The target was a DUF4183 domain-containing protein from Paenibacillaceae.

Target sequence: MIIPTVQRYFYITDSDIQGPQVIPATEFTGDGGGPISEFTNLGQNSYSNLYINGILQEGSIYNVSLNALTINPNGSTIFAGEPIILEIVQFSAQVFP

Starting nanobody (VHH), numbered sequentially along the chain: EVQLQASGGGLVQPGGSLRLSCAASGILSSASSTSWYRQAPGKQREVVATIFKNGRTAYQDSVEGRFTISRDMAKNTVYLQMNSLKPEDTAVYFCNAVVSDDSLLEYWGQGTQVTVSS

This is the structural model for those sequences.
Amino acid sequence: MIIPTVQRYFYITDSDIQGPQVIPATEFTGDGGGPISEFTNLGQNSYSNLYINGILQEGSIYNVSLNALTINPNGSTIFAGEPIILEIVQFSAQVFP
Amino acid sequence: EVQLQASGGGLVQPGGSLRLSCAASGILSSASSTSWYRQAPGKQREVVATIFKNGRTAYQDSVEGRFTISRDMAKNTVYLQMNSLKPEDTAVYFCNAVVSDDSLLEYWGQGTQVTVSS
Repeated sequence: MIIPTVQRYFYITDSDIQGPQVIPATEFTGDGGGPISEFTNLGQNSYSNLYINGILQEGSIYNVSLNALTINPNGSTIFAGEPIILEIVQFSAQVFP
Repeated sequence: EVQLQASGGGLVQPGGSLRLSCAASGILSSASSTSWYRQAPGKQREVVATIFKNGRTAYQDSVEGRFTISRDMAKNTVYLQMNSLKPEDTAVYFCNAVVSDDSLLEYWGQGTQVTVSS
């Protein structure tokens, strides 16, 4: 059986983002508004979705590591105050006898 | 290269208060965030409070309403005021600062022990 787990991470930039930006995981908060230290469910059996102002982004404009989200808007601007939501879905195999 | 120094831990009774200090000279004005972490014996280190560059704060649910993170930019110091302490708050507390630019730089302080017991 393949079981998904989902974590969501929330960030709001203080300034416009127009070029490459590294956003540390510590800048994000979790679903309950609590602090986080890293993107804990990132792994080989995971994928991510990035939403900027509620709009799903192409995978080519960002990269996720355990401790950072790297975004390159590629000619667009992410305006100050726009919410950025990173969703990471991780799959695990559960074997029952 | 260590620029963080945490202090202020100690032994306190349940319901008591402590104030932790983290000297962050040289990096506080550049930090995108500063955080307090704790690690209880046999457990993973966890973040309990973060203050962001713009002054916003975030708290782990178990400490919200009891702990307050703050900073004094003139003294380059970050504080954690811990009120209504419980035995489950017993841990080594660490401060951390993150400076983000083209690369991610993390700075860690040495821990300070907080023990809450009757």

All structures and binding outcomes were computed from models of the complex, and none was measured.

Design 1 made the changes S33I, Y59S and L104F in the starting binder. S33 in CDR1 had hydrogen-bonded to target T26 and, through a backbone contact, E27. Y59 in CDR2 had grazed target G33 to P35, and L104 in CDR3 had packed on target P24. With these changes in place, the binder was predicted to bind far worse. No reliable pose emerged. Losing the S33 hydroxyl may have mattered, but the changes could not be separated.

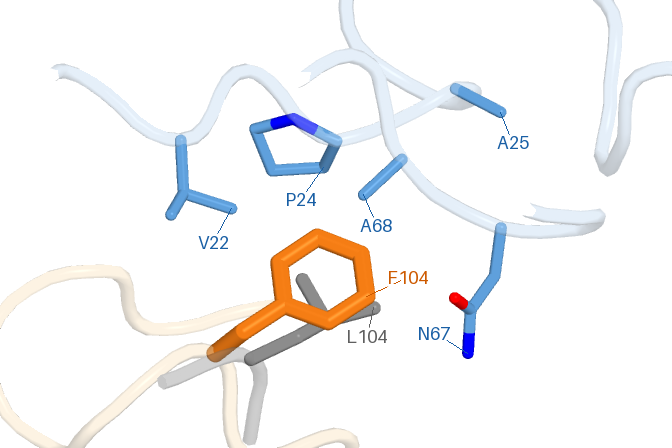
L104F overlaid on the earlier pose near target V22, P24 and N67, with the old side chain gray, the new one orange and target residues blue. Throughout, dashed lines are the polar contacts of just the one model drawn; the text counts only contacts that most of the models share.

Design 2 carried F52L alone, replacing a CDR2 ring that had rested on target E27 and T29. Predicted binding by this variant fell far behind that of the running best, still the starting nanobody. The complex could not be modelled with confidence, suggesting that a smaller, purely hydrophobic side chain offered too little to this polar patch.

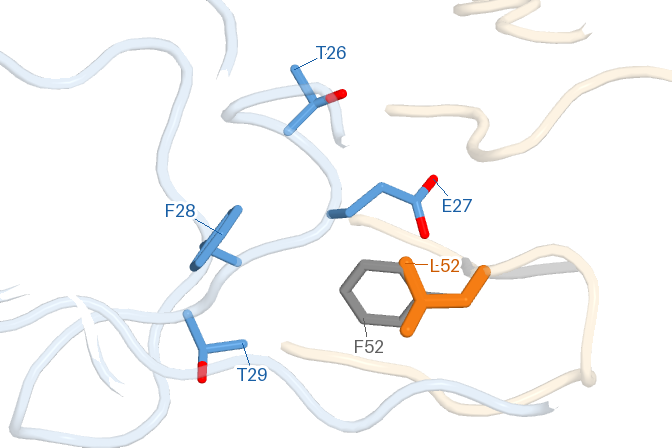
F52L overlaid on the earlier pose near target E27 and T29.

Design 3 combined F52Y, at the same position over target E27 and T29, with D102F, where the CDR3 aspartate had only brushed target V22. In terms of predicted binding, the pair made the binder far inferior to the running best. Its placement was uncertain, and either the added hydroxyl or the new hydrophobic ring could have been responsible.

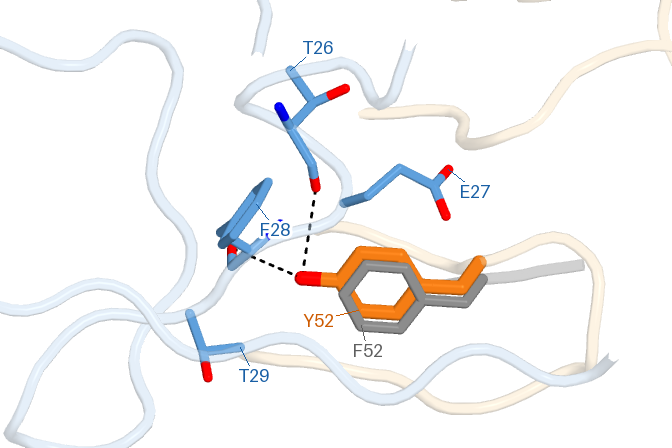
F52Y near target E27 and T29.

Design 4 altered CDR3 with S100P, D101N and L104S. S100 had hydrogen-bonded to the backbone of target V22 and, like L104, packed on target P24, while D101 had scarcely reached V22. With these changes, the binder was expected to bind worse. No dependable pose was found. Proline cannot donate a hydrogen bond and serine offers little nonpolar surface, so the hold on this target strand may have loosened.

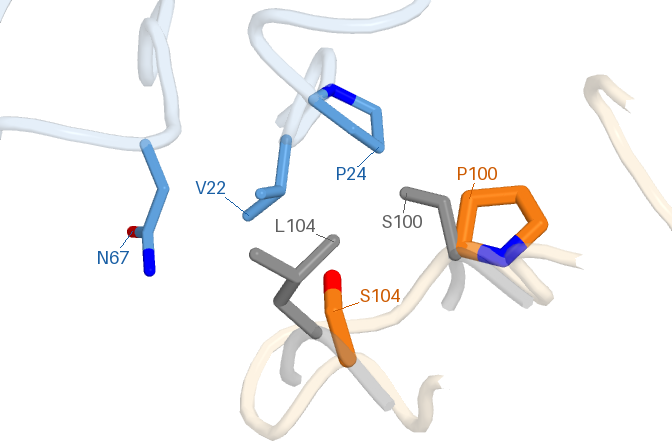
S100P and L104S near target V22, P24 and N67.

Design 5 introduced S32N, N54S and L104V. S32 in CDR1 had hydrogen-bonded to target E27, N54 in CDR2 had lain at the edge of target D14, and L104 had covered target P24. Modelled binding far surpassed that of the running best, and all three changes were carried forward. N32 now packed on E27, S54 remained marginal to D14, and V104 kept the P24 contact. These modest differences did not explain so large a gain.

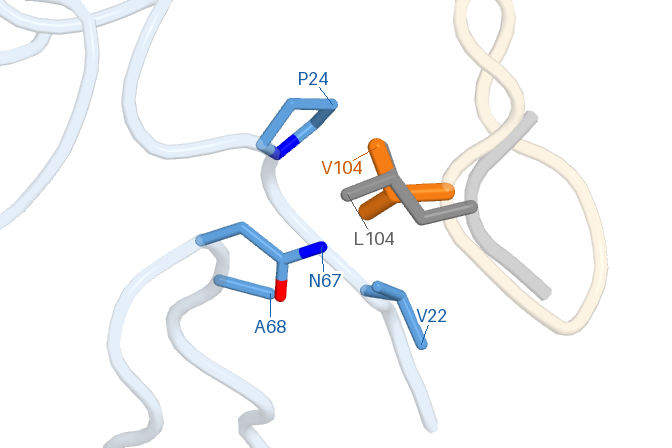
L104V near target V22, P24, N67 and A68.

Design 6 tested R56P, Y59F and S100V. In CDR2, R56 had grazed target E27 and T29, and Y59 the target's G33 to P35 loop. S100 had bonded to the target V22 backbone. The changes were predicted to leave the binder far inferior to the running best. No credible pose remained. Each change removed a polar group, and proline may also have distorted CDR2.

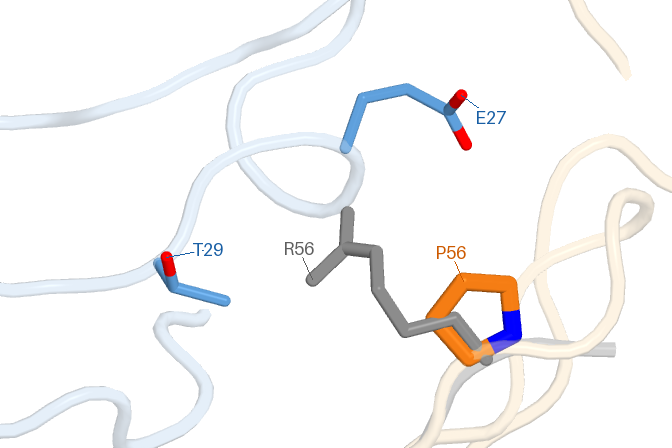
R56P overlaid on the earlier pose near target E27 and T29.

Design 7 made the single change D102E, lengthening an acidic CDR3 side chain that had hardly contacted target V22. With it in place, the binder was predicted to bind about the same, and the running best was retained. The glutamate was equally peripheral, which probably explained the lack of effect.

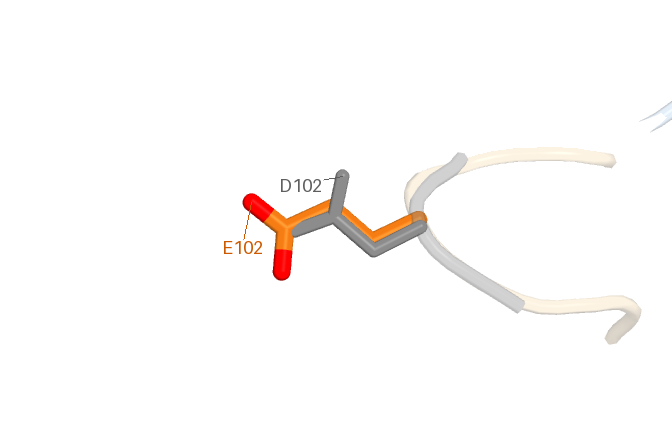
D102E, with no target residue close enough to be drawn.

Design 8 paired R56K with V104A. R56 had been in slight contact with target E27 and T29, and V104 had sat against target P24. Computed binding trailed that of the running best by a wide margin, with no trustworthy pose. Alanine may have been too small to cover P24, or lysine may have kept the charge of arginine without replacing its hydrogen-bonding geometry.

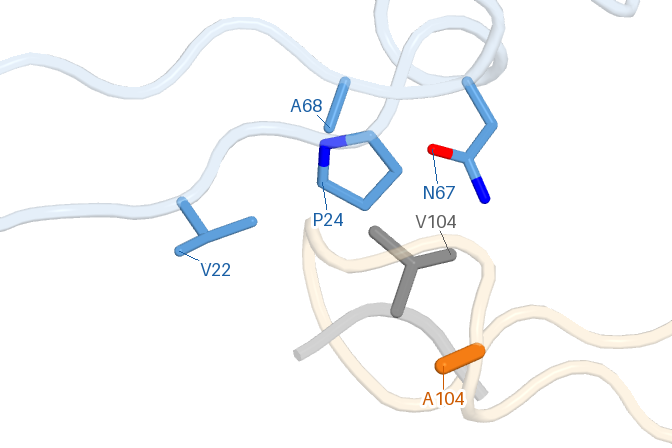
V104A overlaid on the earlier pose near target V22 and P24.

Design 9 changed CDR2 with T50Y and R56T. T50 had only skimmed target T26 and P35, and R56 target E27 and T29. In predicted binding, the pair left the binder far below the running best. The model could not place it confidently. Tyrosine may have crowded the interface, while threonine removed a positive charge near an acidic residue.

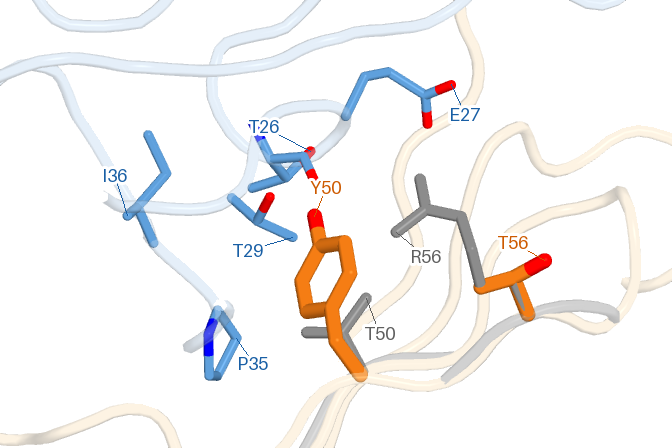
T50Y and R56T overlaid on the earlier pose near target T26, E27, T29 and P35.

Design 10 carried only S33D, replacing the CDR1 serine that had hydrogen-bonded to target T26. With this change, the binder was expected to bind far worse. It had no reliable pose. Aspartate probably failed to replace the hydroxyl as a donor and brought a negative charge close to target E27.

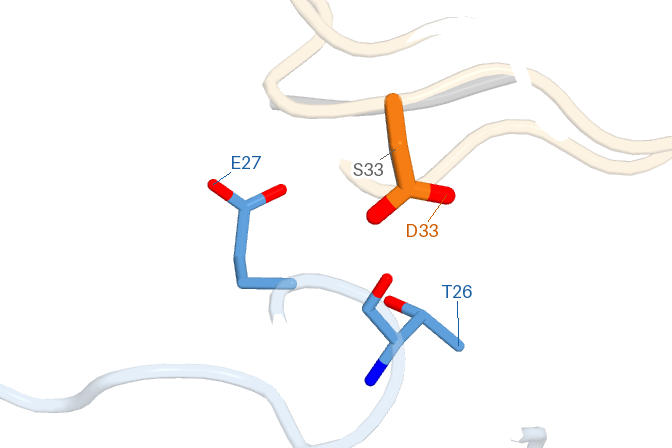
S33D overlaid on the earlier pose near target T26 and E27.

Design 11 combined F52K with D102E. F52 had packed on target E27 and T29, and D102 had been peripheral to target V22. Predicted binding surpassed that of the running best, and both changes were kept. K52 packed on E27 and hydrogen-bonded to its backbone, while E102 stayed marginal. Elsewhere, binder N32 gained packing on target P24, S33 packed on target T26, and R56 formed a salt bridge with target D14. Because D102E alone had been neutral, lysine was the likely cause, perhaps because a flexible, positive donor suited this acidic patch.

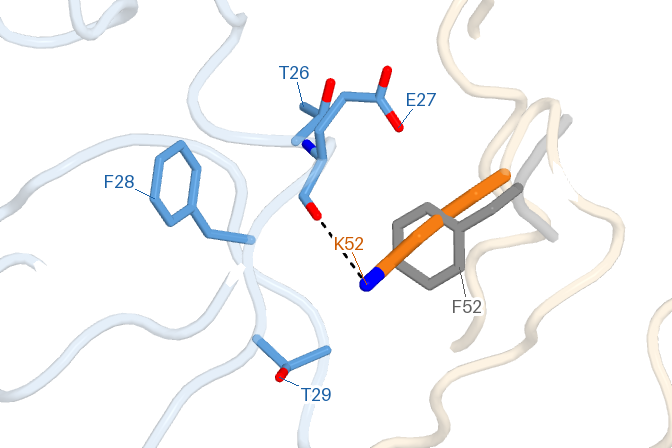
F52K near target T26, E27, F28 and T29.

Design 12 introduced N32I, K52W and S54N. N32 had packed on target P24 and E27 and hydrogen-bonded to the latter, K52 had bonded to the E27 backbone, and S54 had grazed target D14. These changes were computed to make the binder far inferior to the running best. No convincing pose was obtained, possibly because both polar partners of E27 had given way to hydrophobic side chains.

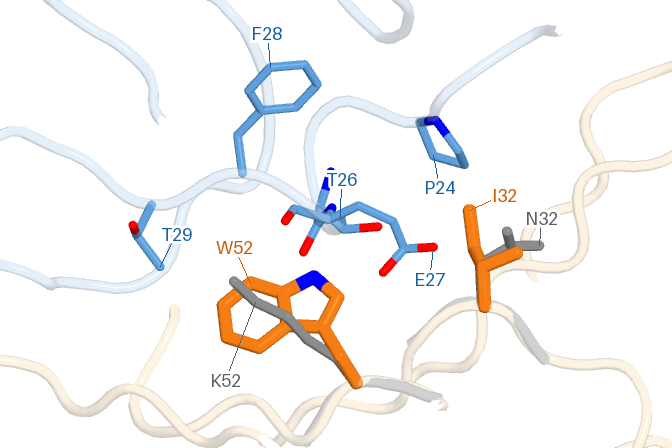
K52W and N32I overlaid on the earlier pose near target P24, E27 and T29.

Design 13 tested N32D, S33P and V98F. N32 had engaged target P24 and E27, S33 had bonded to and packed on target T26, and V98 in CDR3 had lain against P24 and T26. With all three in place, the binder was predicted to bind far worse. Its pose was unresolved. Repulsion from E27, a lost hydroxyl and an oversized ring were all plausible causes.

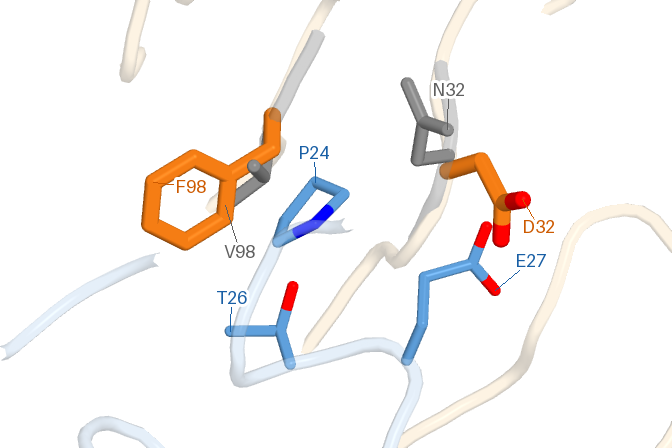
V98F and N32D overlaid on the earlier pose near target P24, T26 and E27.

Design 14 made the single change S33T, where serine had hydrogen-bonded to and packed on target T26. Modelled binding exceeded that of the running best, and the change was carried forward. T33 kept both contacts and added packing on target E27, while binder S54 gained a hydrogen bond to target D14. Threonine apparently filled a little more space while preserving the hydroxyl that isoleucine, aspartate and proline had lacked.

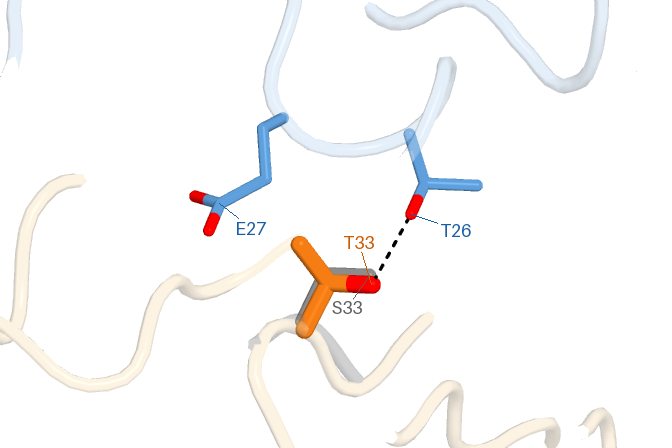
S33T near target T26 and E27.

Design 15 combined K52R, A58M and D101T. K52 had contacted target E27 and its backbone, A58 in CDR2 had packed on target P35, and D101 had brushed target V22. In terms of predicted binding, the changes made the binder superior to the running best, and all were kept. R52 formed salt bridges with target D14 and E27, hydrogen-bonded to the target I12 backbone and packed on target Y11. M58 covered target T29 as well as P35, while T101 remained peripheral. The longer reach of arginine and methionine probably helped, although neither was tested alone.

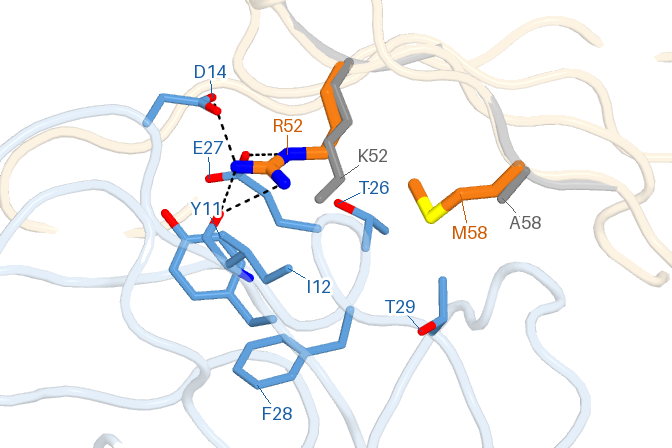
K52R and A58M near target Y11, I12, D14, E27 and T29.

Design 16 introduced N32Y, V98I and S100L. All three original residues had packed on target P24. N32 had also bonded to target E27, V98 had touched target T26, and S100 had bonded to the target V22 backbone. With these changes, the binder was expected to bind far worse. No confident placement was found. Three larger side chains may have overfilled the space around P24 and disrupted both hydrogen bonds.

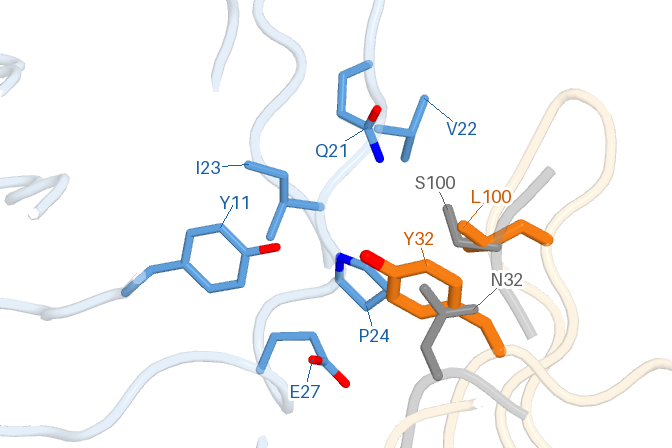
N32Y and S100L overlaid on the earlier pose near target V22, P24 and E27.

Design 17 paired S54T with S100D. S54 was by then only grazing target D14 again, and S100 had held the target V22 backbone and P24. Predicted binding trailed that of the running best. T54 bonded to and packed on D14, and binder R52 gained packing on target E27, but D100 merely packed on V22. Losing the backbone hydrogen bond and the P24 contact probably outweighed the gains.

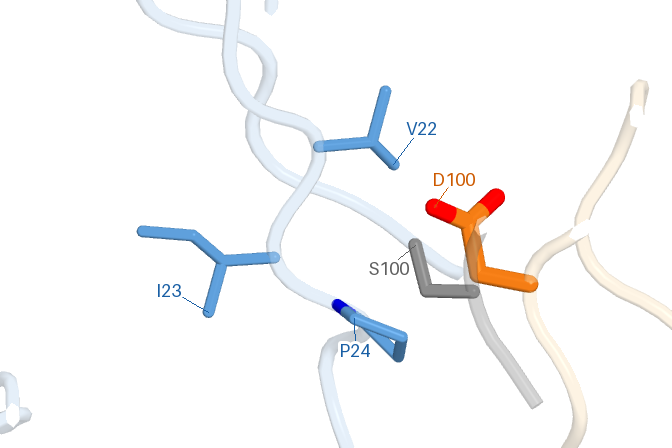
S100D near target V22, I23 and P24.

Design 15 was the best overall, with a confidently modelled interface and far better predicted binding than the start. It carried S32N, S33T, F52R, N54S, A58M, D101T, D102E and L104V.

Final sequence: EVQLQASGGGLVQPGGSLRLSCAASGILSSANTTSWYRQAPGKQREVVATIRKSGRTMYQDSVEGRFTISRDMAKNTVYLQMNSLKPEDTAVYFCNAVVSTESVLEYWGQGTQVTVSS

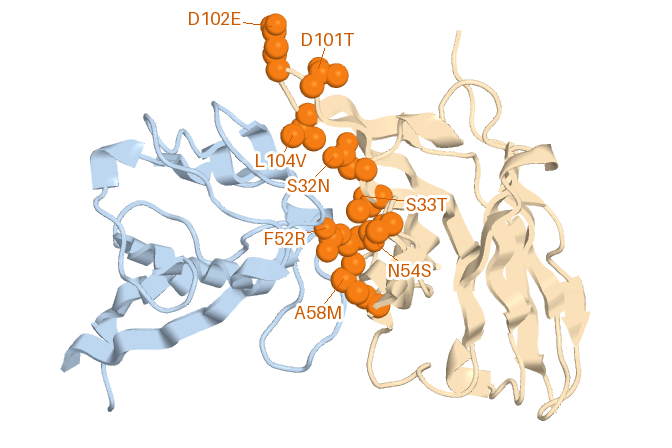
The whole final complex, with the target pale blue, the binder pale orange and side chains that differ from the start as orange spheres.

The predictions favored polar donors facing the target's acidic patch. Binder position 52 did best with a long, positive side chain, lysine or the arginine that bridged target D14 and E27. Position 33 favored a small hydroxyl for target T26, threonine above serine, and asparagine at 32 bonded to E27. Around target P24, the favored designs had compact valines at binder positions 98 and 104, with S100 bonding to the target V22 backbone. Binder M58 covered target T29 and P35, while the untested framework residues V47 and Y37 packed along target P35 to S37. Binder positions 101 and 102 contributed little contact.

The clearest changes to avoid, each predicted to be damaging on its own, were aspartate at binder position 33 and leucine at 52. The predictions also disfavored aromatics at 32, 98 or 104, very small residues at 104, and replacement of S100 or R56, although that evidence came only from combined changes.